# Nanobody edits against a bacterial PDZ domain-containing protein

A proline set in a β-strand is the landmark of this site on a bacterial PDZ domain-containing protein. Around it lie hydrophobic side chains, several glutamates and a short helix bearing a lysine. The binder is a 121-residue nanobody, and numbering runs sequentially along each chain rather than by an antibody scheme. All structures and effects described here are computed, and none is measured by experiment.

Target sequence: MAIAVDKLSAKPEFTKIVAQSNEGKSMGSVKVYVGTIPDYSYSGSGMKISGVKEGGPAEKGGLKAEDIIIKFGENEVKDIYGYMYAMSGYKPGDEVVVIVLRNNEEVPLNITLGSR

Starting nanobody: QVQLVESGGGLVQAGGSLRLSCAASGFDESKSLMRWYRQAPGKEREWVAAILLSSGSTYYADSVKGRFTISRDNAKNTVYLQMNSLKPEDTAVYYCNVQTTSGGDGAPDYWGQGTQVTVSA

This is the structural model for those sequences.
Amino acid sequence: MAIAVDKLSAKPEFTKIVAQSNEGKSMGSVKVYVGTIPDYSYSGSGMKISGVKEGGPAEKGGLKAEDIIIKFGENEVKDIYGYMYAMSGYKPGDEVVVIVLRNNEEVPLNITLGSR
Amino acid sequence: QVQLVESGGGLVQAGGSLRLSCAASGFDESKSLMRWYRQAPGKEREWVAAILLSSGSTYYADSVKGRFTISRDNAKNTVYLQMNSLKPEDTAVYYCNVQTTSGGDGAPDYWGQGTQVTVSA
């Protein structure tokens, strides 16, 4: 959950996650780049991607179209807000393990984050 | 050249324990994700556990959480899979695998030859 509390206060799960991120002062300074293309029509758990940017961190780390991101580092990813929140805890150059569902199987991938 | 050698497989009764080892060399450990996979007869290979060598962070498939533990010995470049509370469904060939991130050419996967684990009822 990457969005500020006042926009997410109606979602109890996000409130709980935001409480755990009391180090949020670093969230607004540098934005990491992964190069995922979200599938905004997807309504299940996780964040489904429709593709990856050519040459970007997601492609280099092995993310593919139709993957559903379910974990980003230590953070469970239940929707795009959870994905954005998880990214806020990282810096460009950091390595993160991203777990996707691909063909209904879990695939862990090491992604080196870029900068925006 | 990357070399991965699994050992520690064998026959064990349900409820028992076994520890697999993966001796690894030939890649930059500081940027590598070491993984265990397994393949049961007639099934696709499936991921079991992973450890990011730079941080020591560990990850598990839901089917093995709480029963299996992945760990490493940095001095020996060896990754372990401790398997407890084994079930017949855990019967498979277990493979060690590494995803390297060197060079930015897409993370190539390297595989060991596998070690058989058989869990009898």

At the outset, binder L33, R35, W47 and A50 surround that proline, target P108. Each design is compared with the best so far, called the working design.

## 1. Q99E

The CDR3 edit Q99E is predicted to be harmful. Binder Q99 hydrogen-bonds to the backbone of target G61 and N110, whereas the glutamate variant has no reliable pose. Glutamate keeps the shape but cannot donate hydrogen bonds, which may be what this position requires.

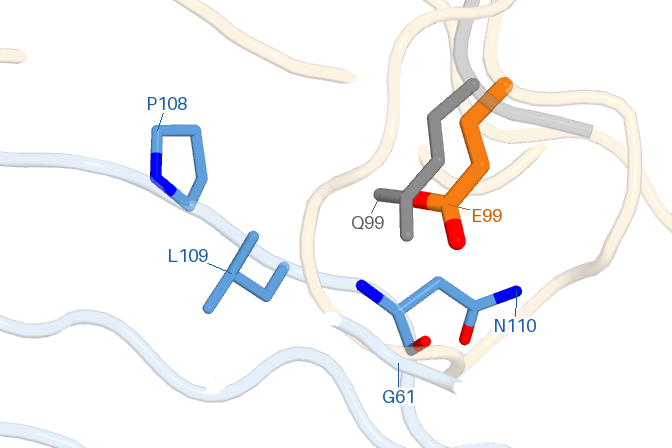
Q99E overlaid on the earlier pose near target G61 and N110, with the old side chain gray, the new one orange and target residues blue. These views use one predicted model apiece and draw its polar contacts as dashes; the text follows the consensus of the predictions, so the two can differ.

## 2. L33V

L33V, in CDR1, comes out behind in the prediction. The leucine rests on target P108, L109 and N110, and with valine the nanobody cannot be placed confidently. The shorter side chain may fail to reach this strand.

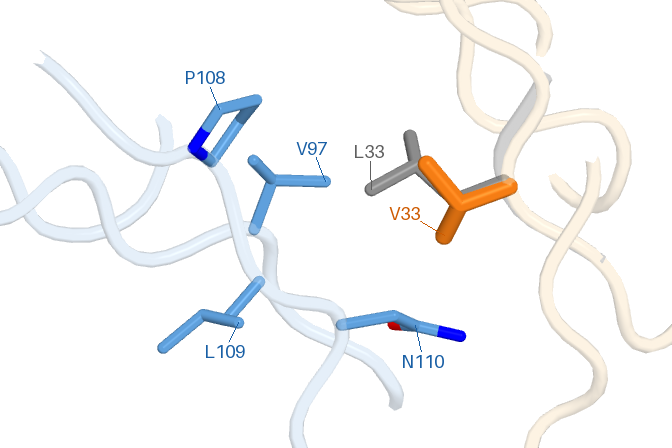
L33V overlaid on the earlier pose beside target P108, L109 and N110.

## 3. S30R

S30R, also in CDR1, is predicted to be harmless but brings no gain. Serine and arginine both merely graze target E95, and no salt bridge forms despite the opposite charges. S30 is retained.

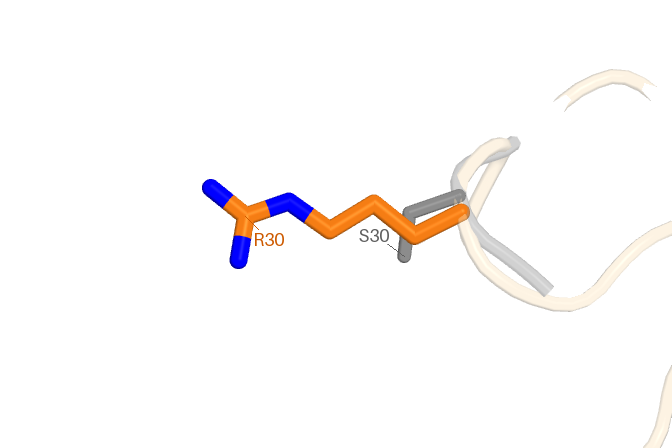
S30R with the old binder laid onto the new pose and no target residue near enough to draw.

## 4. S54D

The CDR2 edit S54D is predicted to diminish binding. Binder S54 lies just within reach of target E95, and the aspartate variant has no trustworthy pose. Repulsion between the two acids is one possible cause.

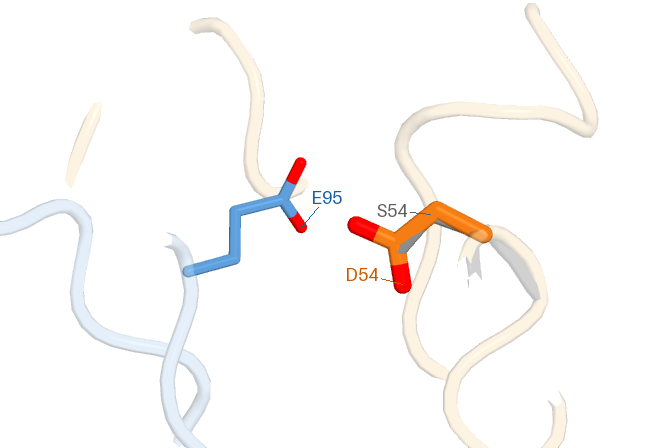
S54D overlaid on the earlier pose near target E95.

## 5. S54N

S54N likewise comes out behind in the prediction. The light contact with target E95 again gives way to an uncertain pose. Since asparagine is neutral, charge alone cannot explain both results, and the loop may simply need a small residue here.

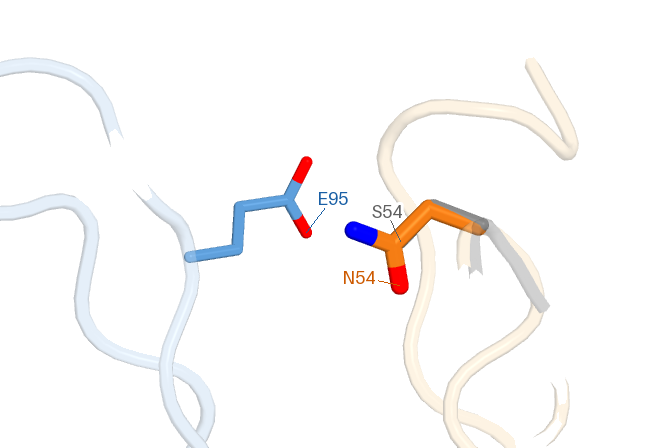
S54N overlaid on the earlier pose near target E95.

## 6. A107Q

In CDR3, A107Q is predicted to be harmful. Binder A107 forms a backbone-to-backbone hydrogen bond with target K60, while the variant yields no dependable pose. Glutamine could make the same bond, so its bulk may be the obstacle to such a close approach.

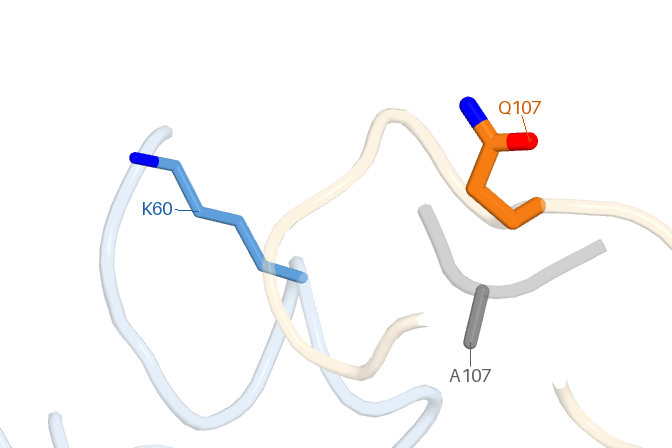
A107Q beside target K60.

## 7. L33F and S54D

Together, L33F and S54D are predicted to diminish binding. Leucine's packing on target P108 to N110 and serine's brush with target E95 are replaced by an unresolved pose. S54D is already unfavorable alone, so the effect of phenylalanine cannot be separated out.

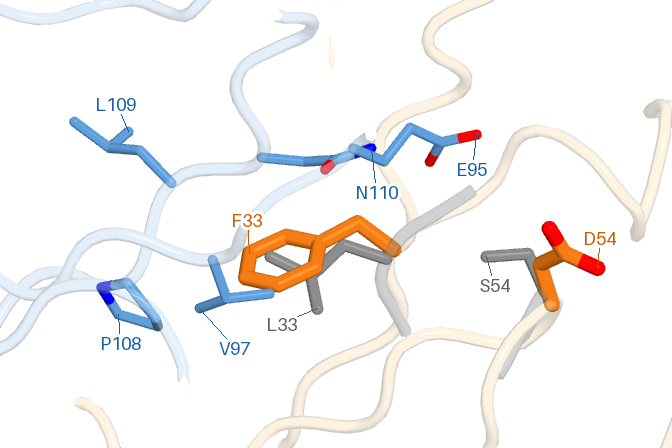
L33F and S54D overlaid on the earlier pose near target E95, P108, L109 and N110.

## 8. L52Y

With L52Y in CDR2, the design comes out behind in the prediction. Leucine lies against target V97, a natural hydrophobic pairing, but the tyrosine variant finds no convincing placement. The ring may be too large for the space. The starting sequence remains the working design.

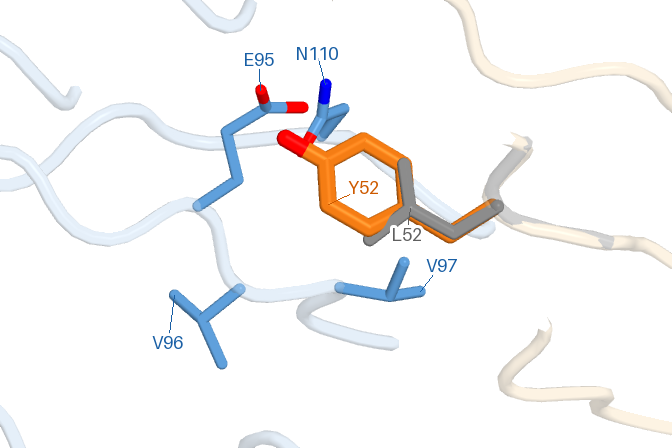
L52Y overlaid on the earlier pose beside target E95, V97 and N110.

## 9. G106Y

G106Y, in CDR3, is predicted to boost binding. Glycine hardly reaches target K60, whereas tyrosine packs against target E59 and K60 and hydrogen-bonds to E59. Tyrosine plausibly suits this helix because its ring can cover the hydrocarbon stems of charged residues while its hydroxyl meets a polar partner. The edit enters the working design.

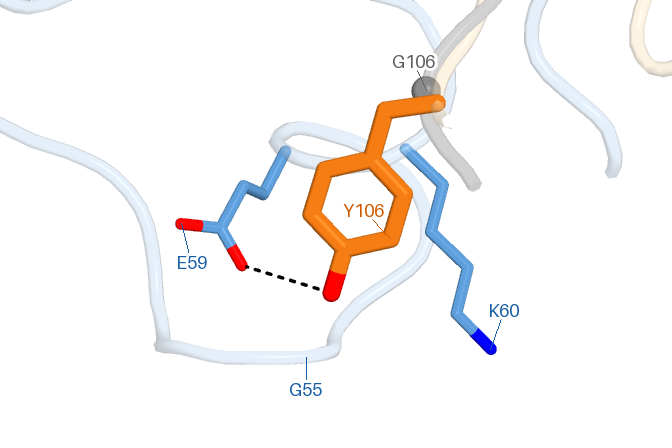
G106Y with target G55, E59 and K60.

## 10. G104D and P108R

The CDR3 pair G104D and P108R comes out far ahead in the prediction. Binder position 104 goes from no lasting contact to a slight one with target K60, and binder position 108 stays clear of the target with either residue. The unedited binder D105 now packs against K60.

These small contact changes do not explain so large a gain. Replacing a glycine and a proline may reshape the loop, and added negative charge may suit the lysine, but neither edit can be credited alone. Both are carried forward.

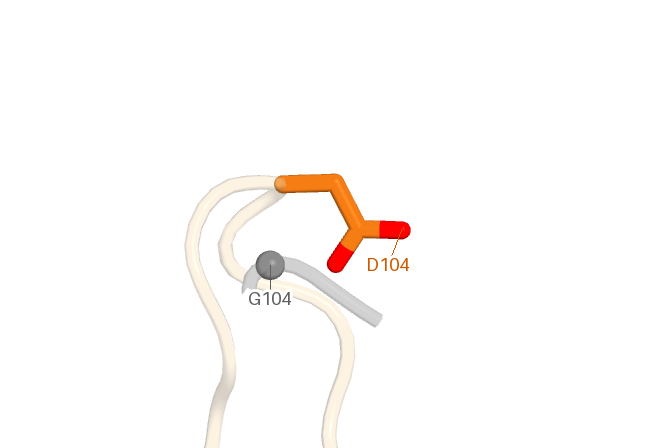
G104D, with no target residue near enough to draw.

## 11. Q99N

Q99N is predicted to be very harmful. In the working design, binder Q99 bonds to the backbone of target G61 and N110 and also packs against L109. Asparagine holds no stable contact, the pose moves, and binder S54 loses the hydrogen bond it now makes to target E95. The same amide on a stem one carbon shorter apparently cannot bridge helix and strand.

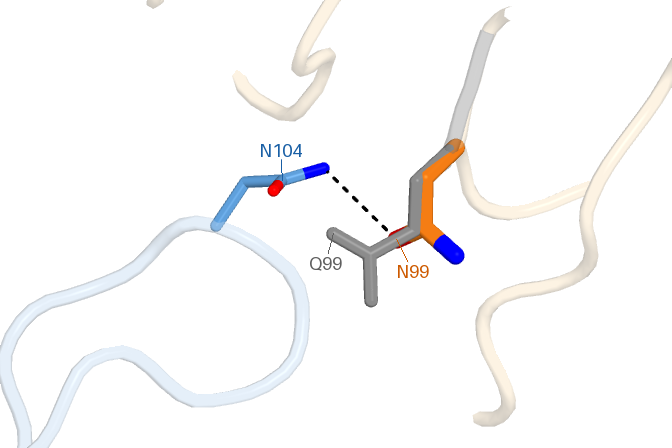
Q99N with the old binder laid onto the new pose, near target N104.

## 12. Y59L

The CDR2 edit Y59L is predicted to diminish binding sharply. Tyrosine covers target V97 and I99, but leucine reaches only V97. The nanobody shifts, and although binder D62 is no longer close to the like-charged target E106, that relief evidently does not compensate. The broad ring seems necessary to span both hydrophobic residues.

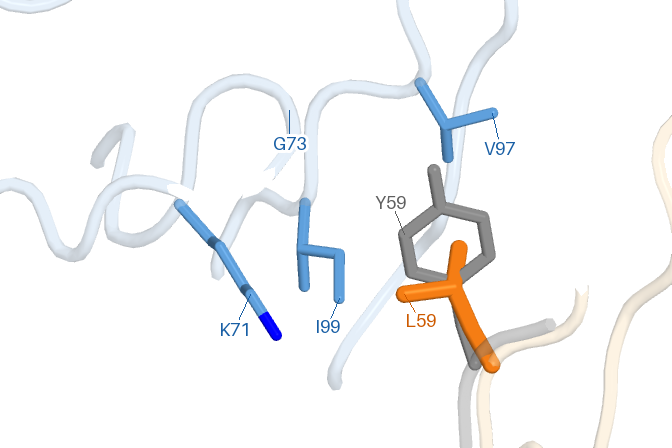
Y59L with target G73, V97 and I99.

## 13. Q99L

Q99L falls far behind in the prediction. Leucine cannot form glutamine's side-chain hydrogen bonds to target G61 and N110, and no credible pose emerges. The three substitutions at this position together suggest a need for both glutamine's length and its neutral amide.

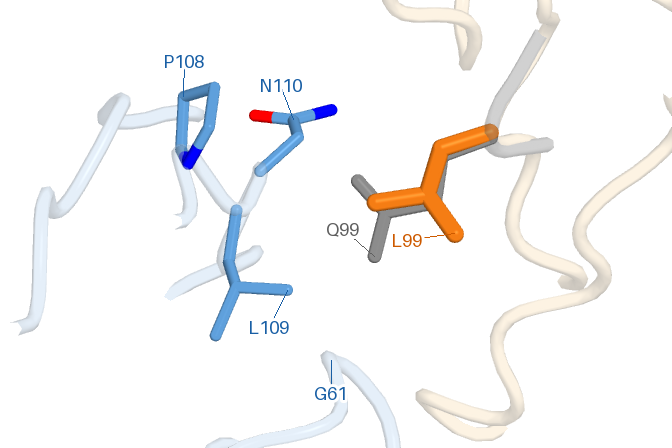
Q99L overlaid on the earlier pose near target G61, L109 and N110.

## 14. D104G and Y106G

Restoring two glycines with D104G and Y106G is predicted to be strongly harmful. Binder position 106 loses its hydrogen bond and packing with target E59, keeping only a trace of contact with K60. Binder positions 104 and 105 also let go of K60, while binder R35 gains packing on target P108. The loss cannot be divided between the edits, but binder R108, still present, is evidently not enough by itself.

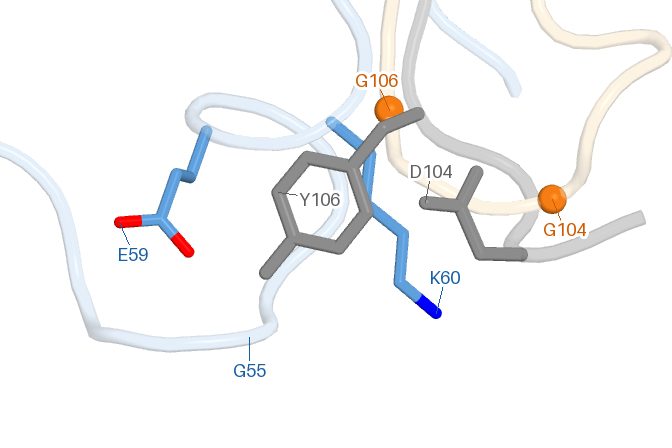
Y106G and D104G, with target G55, E59 and K60.

## 15. L33M

L33M is predicted to diminish binding greatly. Methionine keeps leucine's contacts with target P108, L109 and N110 and adds V97, but binder L52 loses its own contact with V97. The longer chain may intrude on its neighbor. Given the valine result as well, leucine appears to have the best-fitting shape of the three.

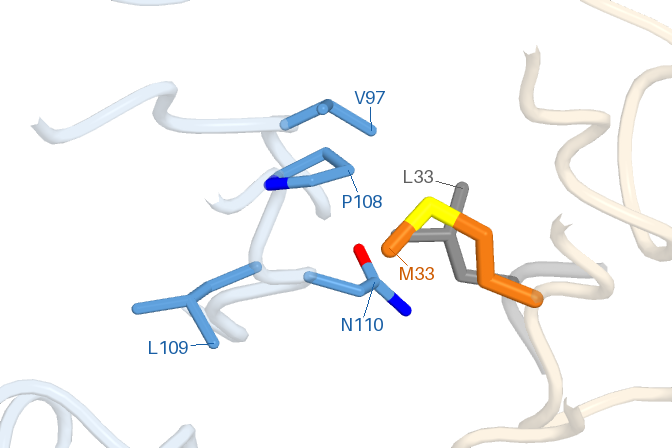
L33M against target V97, P108, L109 and N110.

## 16. S30N and L52F

S30N with L52F comes out far behind in the prediction. Binder position 30 loses its marginal contact with target E95. At binder position 52, leucine touches target V97 and N110, whereas phenylalanine keeps N110 but trades V97 for E95. Binder S54 also loses its hydrogen bond to E95. A poor fit for aromatic rings would agree with L52Y, although S30N may share responsibility.

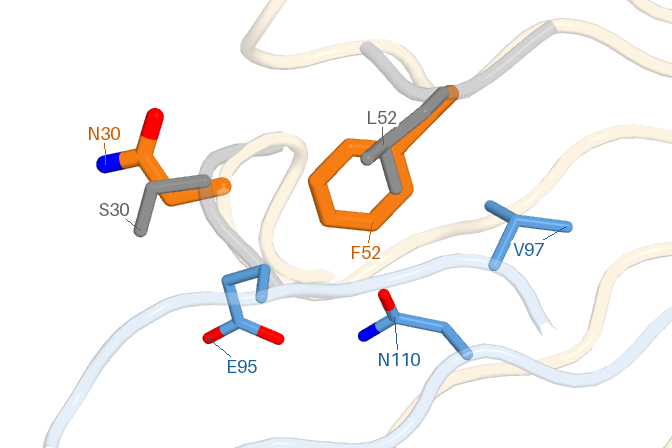
L52F and S30N, with target E95, V97 and N110.

## 17. T101K

The CDR3 edit T101K is predicted to be helpful. Threonine makes no persistent contact, but lysine forms a salt bridge with target E95 and a hydrogen bond to the backbone of target N110. Binder R35 gains packing on target P108 and binder L52 on E95, while the bond from binder S54 to E95 disappears. A long, positive side chain probably serves this glutamate better than the serine does. K101 joins the working design.

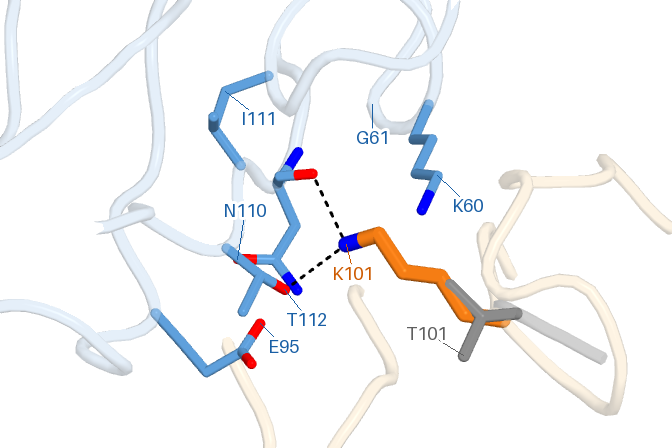
T101K with target E95, N110 and their neighbors.

## 18. G103E

G103E, in CDR3, is predicted to be harmless, leaving the design about level. Neither glycine nor glutamate engages the target consistently, so the added charge seems to have no partner. G103 stays.

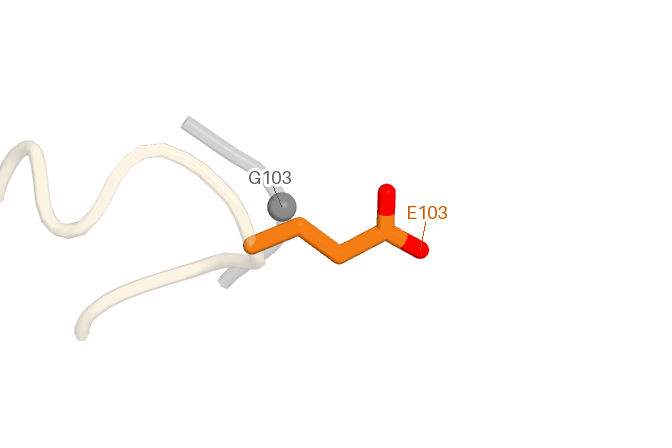
G103E, with no target residue near enough to draw.

## The resulting nanobody

The best design overall is design 17, which carries T101K, G104D, G106Y and P108R, all in CDR3. It comes out far ahead of the start in the prediction, and its interface is modelled with confidence.

Final sequence: QVQLVESGGGLVQAGGSLRLSCAASGFDESKSLMRWYRQAPGKEREWVAAILLSSGSTYYADSVKGRFTISRDNAKNTVYLQMNSLKPEDTAVYYCNVQTKSGDDYARDYWGQGTQVTVSA

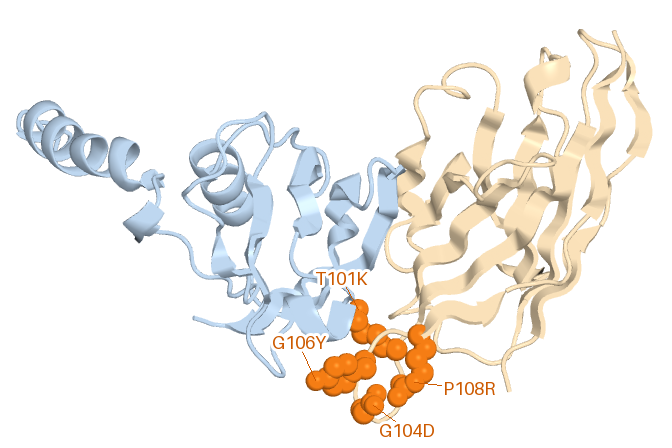
The final complex, with the target pale blue, the binder pale orange and side chains that differ from the start as orange spheres.

## What the predictions favor at this site

On the target's strands, the predictions favor closely fitted hydrophobic side chains. Binder L33 covers target P108 to N110, and binder L52 sits on V97. Binder Y59 spans target V97 and I99 and, in the final model, hydrogen-bonds to E74. Binder R35, W47 and A50 complete the enclosure of target P108, though no edit tests them.

Polar contacts appear to depend on reach. The predictions favor glutamine at binder position 99 to link the target's G61 and N110 backbones, and lysine at 101 to meet target E95. At the helix bearing target E59 and K60, they favor tyrosine at binder position 106 and a small residue at 107, with binder D104 and R108 supported as a pair.

The changes to avoid are shortening, acidifying or removing the amide at binder position 99, reshaping L33, enlarging L52, S54 or A107, and giving up the ring of Y59. Charges added at binder positions 30 and 103 bring no predicted benefit. Two like-charge pairs remain, binder E44 near target E105 and binder D62 near target E106, and no design tests either one directly.